# Shaping a minibinder against archaeal tRNA pseudouridine synthase A

Our target was an archaeal tRNA pseudouridine synthase A, an enzyme that converts uridine to pseudouridine in tRNA. The site lay mostly on β-strands, where hydrophobic side chains sat among charged ones.

Here is the target: MIGRIAVKFAYDGTKFMGSQRQPHVHTVEGELLAALKKIGAISSVDENRFRVASRTDRGVSALGNVFAMDTDFRRQELLRAVNAVCRDVYCIALAEVPDNFSPRRARGRWYRYYLPYRGHDLSLMTMGAQEFEGEHEFRLFCKPDGKVTRRSLNSVKVERIGDMVVIDLQAREFMRNMVRRIVSALDQAGQGSVTLEEIRIALRGEGRSMGPAEPEGLFLMDVDHGLEMSGSSFGPMMERVRREKDQAWLRWQFNDLLLKNTDMDVQRPGI

And here is the 70-residue starting binder: GIDLSGFTPQEAYDIRLALDAAKKGNSRFGQWPLRFFPKDLPGSYSEEAKELMRRILRELEEADAAAARS

Predicted complex (target, then binder):
Amino acid sequence: MIGRIAVKFAYDGTKFMGSQRQPHVHTVEGELLAALKKIGAISSVDENRFRVASRTDRGVSALGNVFAMDTDFRRQELLRAVNAVCRDVYCIALAEVPDNFSPRRARGRWYRYYLPYRGHDLSLMTMGAQEFEGEHEFRLFCKPDGKVTRRSLNSVKVERIGDMVVIDLQAREFMRNMVRRIVSALDQAGQGSVTLEEIRIALRGEGRSMGPAEPEGLFLMDVDHGLEMSGSSFGPMMERVRREKDQAWLRWQFNDLLLKNTDMDVQRPGI
Amino acid sequence: GIDLSGFTPQEAYDIRLALDAAKKGNSRFGQWPLRFFPKDLPGSYSEEAKELMRRILRELEEADAAAARS
């Protein structure tokens, strides 16, 4: 019997030309839809009312985006089946939902940005993060699309952890590029090239744009609909993910050793 | 303050983020960092850290249930 489900999914955004389908480009939605069609879970976007909760920019990753569809595919088999044929997109949980469920109507979204530490003034970044909390005019912190640009942020947190500055943002919704532009402002504040007063002025909708941060550091960690979602049977998927993790660590290790090997130019005597 | 010295800096930060969200009434999406923790902390963690994590998870679950009833 056909019913509506919500599925939580993750992806490595660096493998795609963006999340939203486009003709002739490799996208997150394109990969996911091809896999769902191949296993027989959907016929088309329109017939199965396929919808995604959040659009992410090219290069942005997700750990907890959500899609919804109408399907009669056996719920116990869906995650295993789609993950067996889908690459760089991982379906990790599902729930039965009402017929009128819209994944775009979320209670909240959580983003995390990993910013390489470059001597940033964390006190200034923390003060900047506090300026972004609450209701403001965000027209200078998004790509224009004609929508109202006032928004409220529930939380903006910054902390240095090792060689990274970790930035977490939580709100009901975000506009296009918004997190990346907030992170850029915080990054520049931490480096002394933007003042807190410039941020305050920008949050009134005045002054200048500070541009967007690079997308690869940004992760959509979760979209919350208040659903109790579950999943199982991830053995083969977890093995593939573990292999990807090991390969990425080996590349990091090589680069780290190379940097250390060339950083010693001052203290390297000829003998 | 809760003593989180039995955890890595990232783990401690994620725990603080979740607890702060719960205090502000944002408990639902504040709990997500803790869902990435192993169900049972591995043997490298002290028994004190394991017990503290069990308490934290119980408190967050209670906060989420209370918010759902309101």

At the outset, the binder's first helix laid Tyr13 and Leu17 on the strands and made salt bridges to target Arg112, Lys157 and Glu159. Its second helix gathered around target Trp110.

Every structure and binding effect I describe was computed, not measured. Each variant was built from, and compared with, the best design so far, which I call the template.

## Gly1Asp

Consider Gly1Asp, which improved predicted binding. Neither residue at this terminal loop position kept contact with the target. Elsewhere, binder Trp32 gained packing against target Gly108 and Arg109, and binder Phe29 against target Asn154, so any benefit was presumably indirect. Asp1 entered the template.

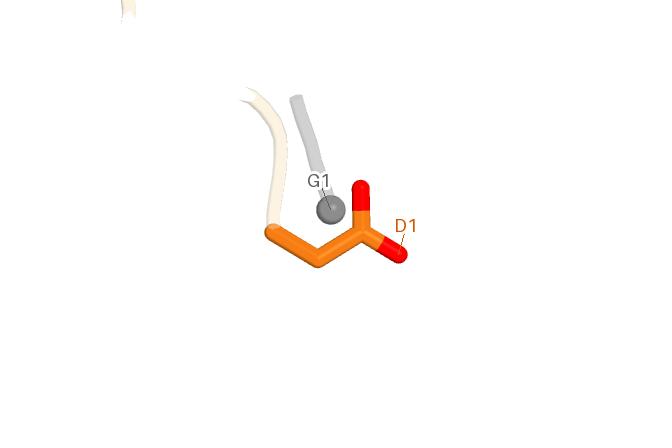
Gly1Asp, with the old residue gray and the new orange; target residues, blue in these close-ups, are too distant to appear here. In every panel, a dashed line is a polar contact in that particular model; the description keeps to bonds found in a majority of the models.

## Lys39Arg

My guess, going by the prediction, was that Lys39Arg weakened binding. Neither side chain at this second-helix position steadily reached the target. Binder Phe36 lost its contact with target Leu63, though the connection was unclear. Lysine stayed.

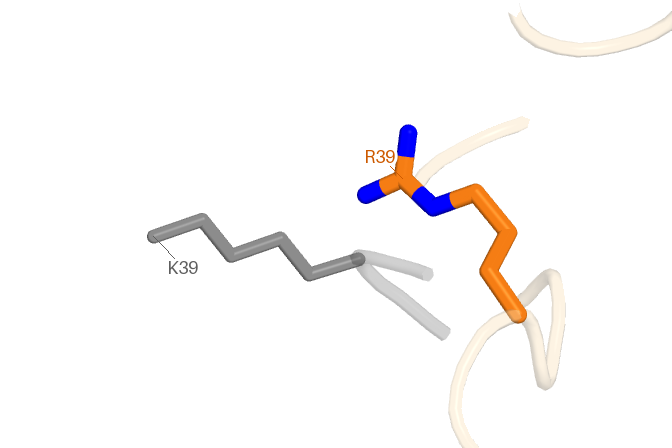
Lys39Arg, with the old binder laid onto the new pose and no target residue nearby.

## Lys24Ile + Arg35Tyr

Lys24Ile + Arg35Tyr versus the template: a large predicted advantage to the template. Lys24, in the first helix, had formed a salt bridge with target Glu133, and Arg35, in the second, with target Asp222. The variant could not be placed reliably. Losing those charge pairs was a plausible cause, but neither substitution was tested alone.

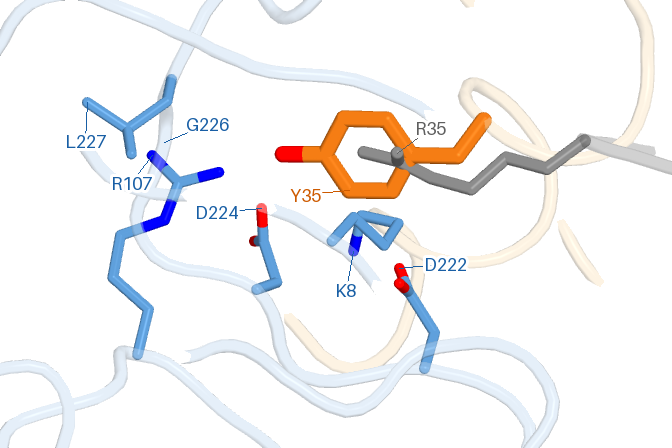
Arg35Tyr laid onto the earlier pose, near target Lys8, Arg107, Asp222 and Asp224.

## Tyr13Phe

The binder with Tyr13Phe was predicted to fall far short of the template. Tyr13 had rested against target Glu159, Ile161 and Val166 and hydrogen-bonded to target Asp168. Phenylalanine kept the ring and lacked only the hydroxyl, yet no dependable pose emerged. I inferred that the hydrogen bond helped anchor the first helix.

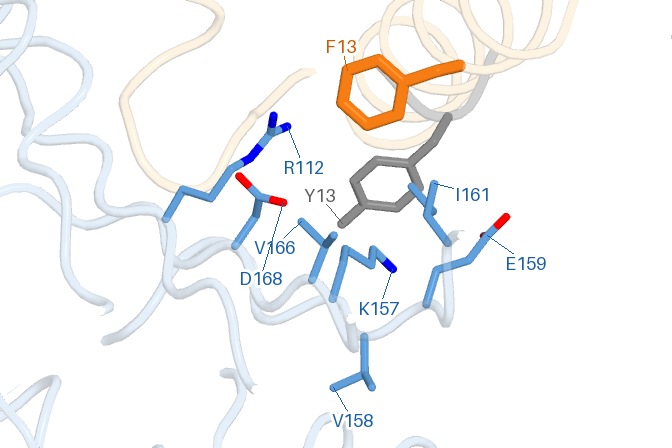
Tyr13Phe laid onto the earlier pose, near target Glu159, Ile161, Val166 and Asp168.

## Phe29Ser

If Phe29Ser were made, the modelling said, binding would probably be compromised. This second-helix ring had covered target Gly108, Asn154 and Gln170, whereas serine only grazed target Asp222 and Asp224. The pose shifted and binder Trp32 lost part of its packing, suggesting that a small polar residue could not fill the ring's place.

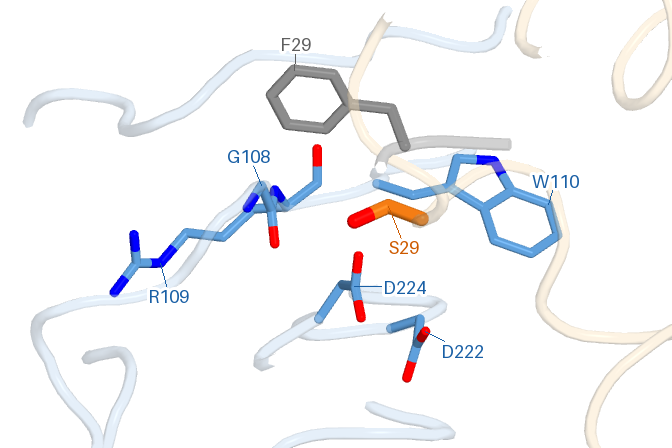
Phe29Ser, with the old binder laid onto the new pose, near target Gly108, Trp110, Asp222 and Asp224.

## Arg16His

Arg16His: computed binding deteriorated sharply against the template. Arg16 had reached from the first helix to form a salt bridge with target Glu159, and the variant's placement was uncertain. Histidine, shorter and mostly neutral, probably could not sustain that pairing.

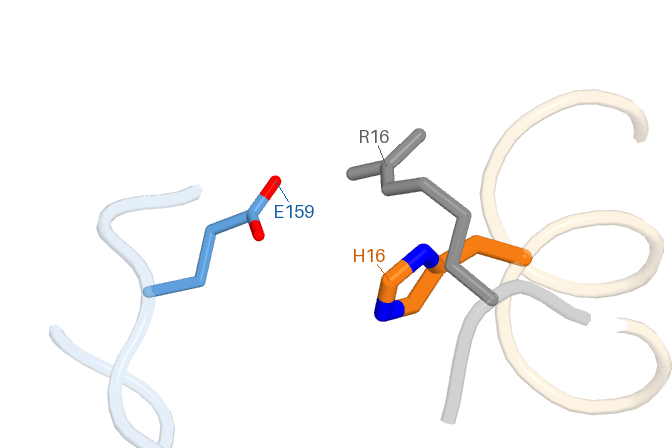
Arg16His laid onto the earlier pose, beside target Glu159.

## Phe29Gln

Consider Phe29Gln, which worsened predicted binding. Although longer than serine, glutamine held none of the ring's contacts with target Gly108, Asn154 and Gln170, and binder Phe36 lost its packing against target Trp110. Both polar replacements thus pointed to a preference for hydrophobic bulk. Phe29 stayed.

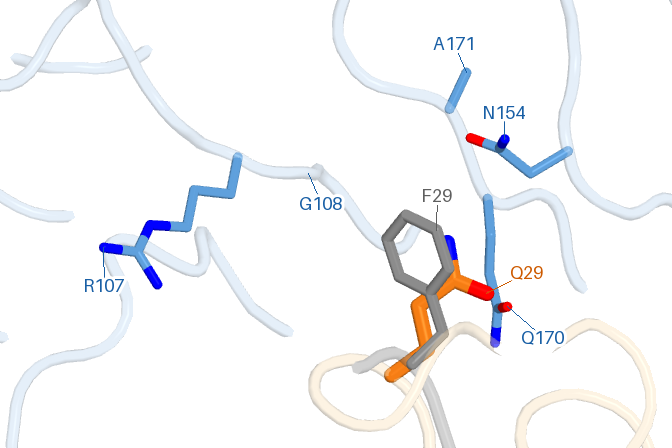
Phe29Gln near target Gly108, Asn154 and Gln170.

## Pro33Ala

My reading of the prediction was that Pro33Ala greatly strengthened binding. Alanine lay against target Trp110, just as proline had. The new contacts came in the first helix, where Tyr13 added target Arg112 and Lys157, and Leu17 reached target Trp110.

Proline lacks the backbone NH that a helix uses for hydrogen bonding, so alanine may have relaxed the second helix and let both helices seat better. Ala33 joined Asp1 in the template.

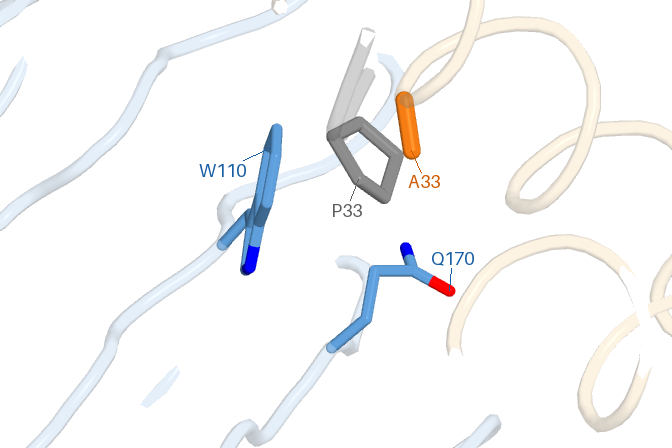
Pro33Ala beside target Trp110 and Gln170.

## Lys39Arg, with Ala33 present

Lys39Arg versus this template: a predicted tie. Where lysine had no lasting contact, arginine now formed a salt bridge with target Asp222. Perhaps the cost of shedding water offset the attraction. The same substitution had hurt earlier, so its effect seemed to depend on context. It was not kept.

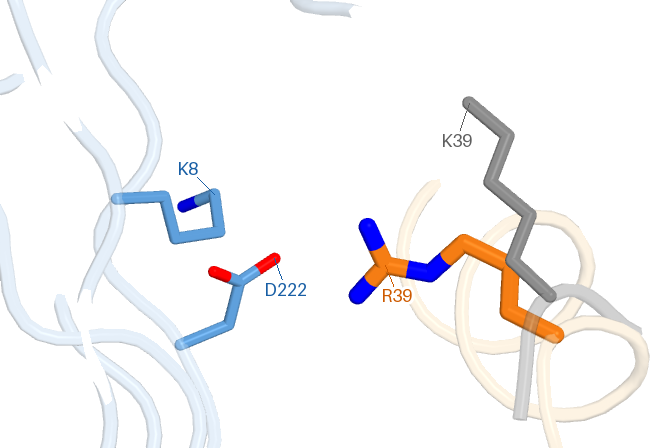
Lys39Arg near target Lys8 and Asp222.

## Gln10Phe + Tyr13Asp

The binder with Gln10Phe + Tyr13Asp was predicted to underperform the template by a wide margin, and it had no trustworthy pose. Gln10, in the first helix, had only brushed the target, while Tyr13 had packed broadly. Aspartate removed that ring and would have put a negative charge near target Glu159 and Asp168. That explanation fitted the sensitivity seen with Tyr13Phe, although Phe10 may have contributed.

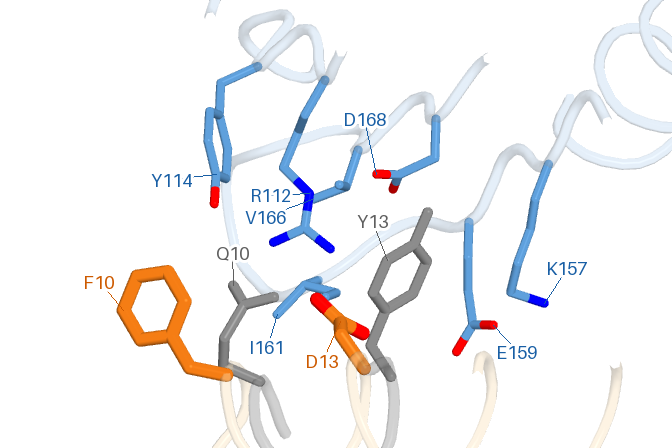
Gln10Phe + Tyr13Asp laid onto the earlier pose, near target Arg112, Glu159, Ile161 and Asp168.

## Gly30Ala + Pro38Leu

If Gly30Ala + Pro38Leu were made, binding was expected to improve. Neither second-helix position held a target contact before or after, so contacts did not explain the gain. Alanine and leucine favor helices more than glycine and proline do, and may have steadied this one, but I could not divide the credit. Both entered the template.

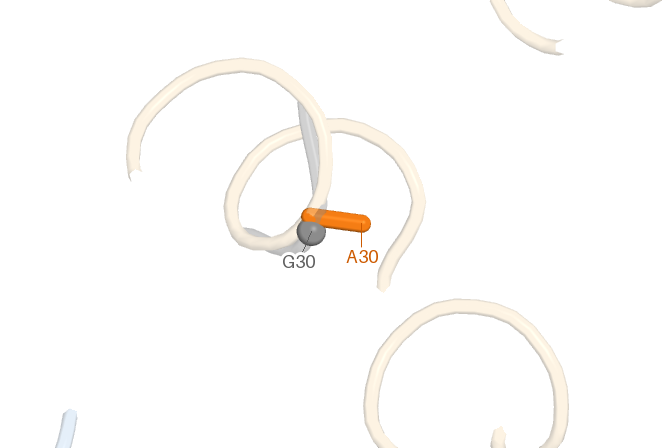
Gly30Ala, with no target residue close enough to draw.

## Arg28Gln

Arg28Gln: predicted binding held steady. Arg28, in the second helix, had leaned on target Arg107 despite their like charges, and glutamine scarcely met it. Relief from repulsion may have balanced the lost packing. The template kept arginine.

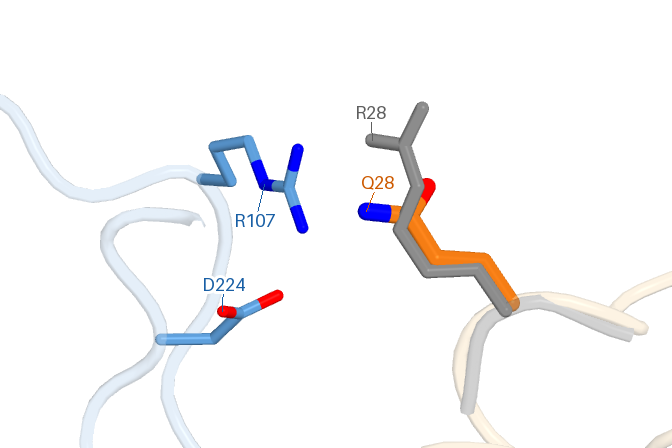
Arg28Gln near target Arg107 and Asp224.

## Leu17Phe + Arg28Glu

Consider Leu17Phe + Arg28Glu, which worsened modelled binding. Phenylalanine kept leucine's contacts with target Trp110, Lys157 and Asp168, and glutamate turned repulsion from target Arg107 into a salt bridge. However, Asn26, in the binder's connecting loop, lost its hydrogen bonds to target Ser155 and Gln170, and binder Lys24 lost packing against target Glu133. The larger ring might have nudged that region away, but the pair left the cause open.

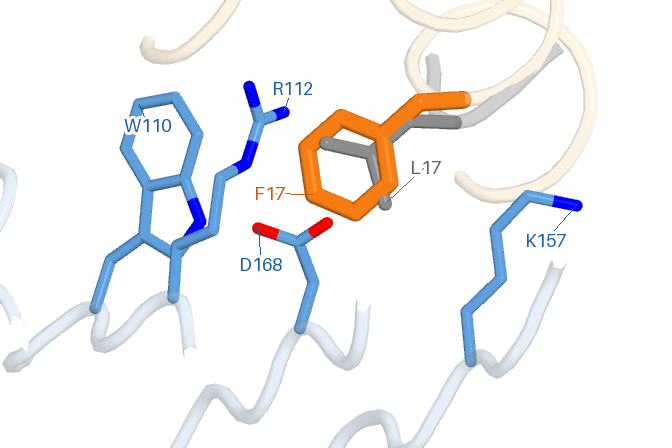
Leu17Phe among target Trp110, Arg112, Lys157 and Asp168.

## Gln10His

My guess from the computed result was that Gln10His left binding about the same. Glutamine had skimmed target Arg112 and Ile161, and histidine settled more fully against Ile161. That peripheral contact apparently added little, and Gln10 remained.

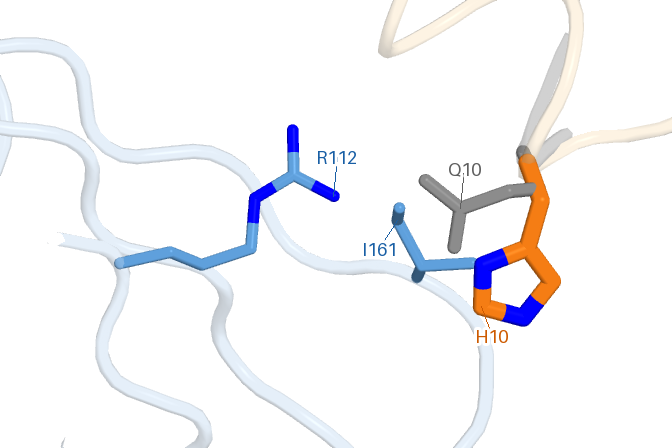
Gln10His near target Arg112 and Ile161.

## Ala21Ile + Phe37Tyr

Ala21Ile + Phe37Tyr versus the template: predicted advantage to the template. In the first helix, isoleucine, like alanine, only grazed target Ser155, and it also brushed target Gln170. In the second, tyrosine preserved the ring contact with target Trp110.

Binder Asn26 again lost its bonds to target Ser155 and Gln170, turning to the backbone of target Asn154, while binder Phe29 left target Trp110. Added bulk may have disturbed the loop, though either substitution could have been responsible.

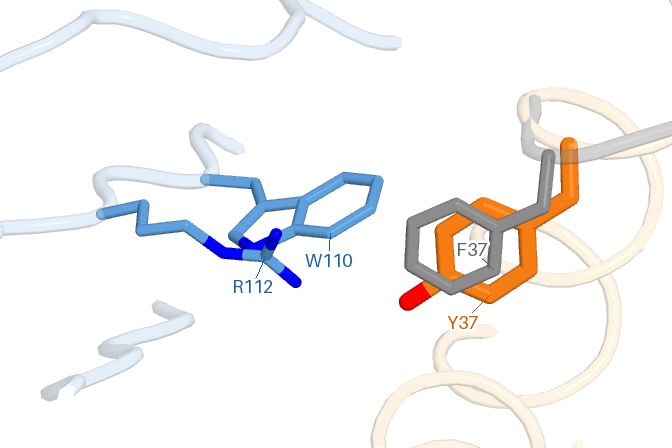
Phe37Tyr beside target Trp110 and Arg112.

## Phe37Trp

The binder with Phe37Trp roughly matched the template in predicted binding. The larger ring retained target Trp110 and also reached target Arg112 and Met221. There seemed to be room for it but no clear reward, so Phe37 stayed.

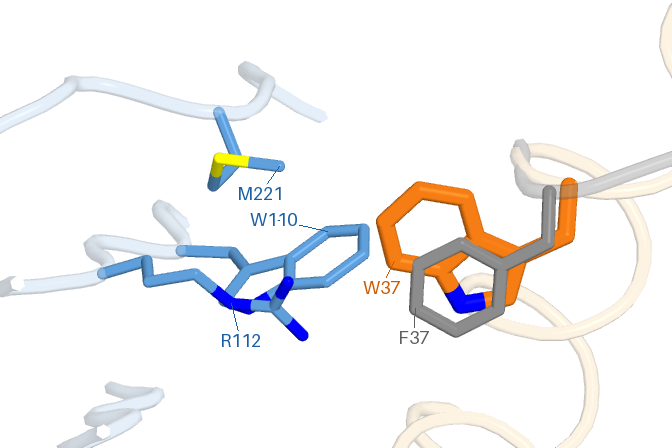
Phe37Trp among target Trp110, Arg112 and Met221.

## Arg28Asp

If Arg28Asp were made, predicted binding would be essentially untouched. Aspartate gave up both the packing and the repulsion with target Arg107, and found no steady partner. Together with the glutamine result, this suggested that charge here mattered little. The template was unchanged.

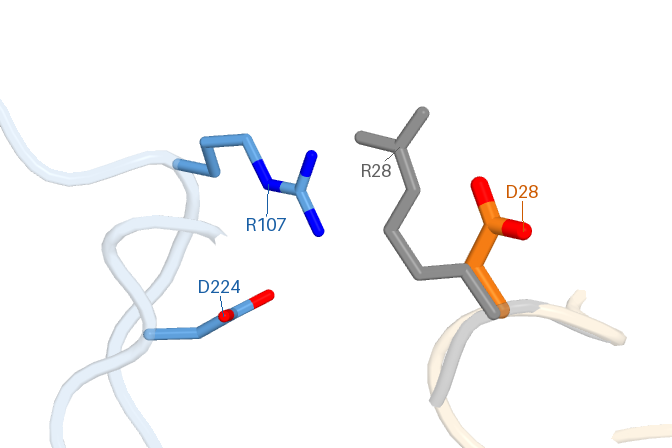
Arg28Asp near target Arg107 and Asp224.

## Gly1Asp + Gly30Ala + Pro33Ala + Pro38Leu

The best design carried these substitutions and was predicted to bind far better than the starting binder.

Here is its sequence: DIDLSGFTPQEAYDIRLALDAAKKGNSRFAQWALRFFLKDLPGSYSEEAKELMRRILRELEEADAAAARS

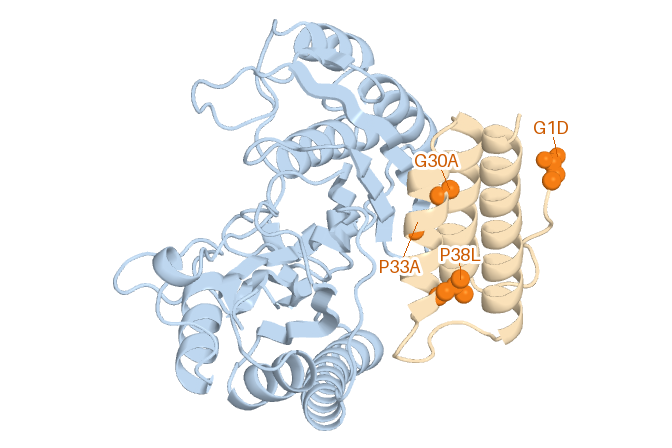
The final complex, with the target pale blue, the binder pale orange and the substituted side chains as orange spheres.

So what did this target want? On the binder's first helix, the predictions favored tyrosine at 13, with its hydroxyl on target Asp168, and arginine at 16, facing target Glu159. Binder Leu17 supplied aliphatic packing, while Asp14, Asp20 and Lys24 paired with target Arg112, Lys157 and Glu133, respectively. In the loop, the favored design kept binder Asn26 bonded to target Ser155 and Gln170.

On the second helix, the predictions favored aromatic side chains at 29, 32, 36 and 37 around target Trp110, although 32 and 36 were never varied. They also favored helix-forming residues in place of proline and glycine, most clearly alanine at 33. Binder positions 10 and 28 tolerated the single substitutions tried.

They argued against removing the binder's Tyr13 hydroxyl, giving up its established salt bridges, making position 29 polar, or making changes that pulled Asn26 from its partners. An extra contact or salt bridge did not by itself ensure better predicted binding.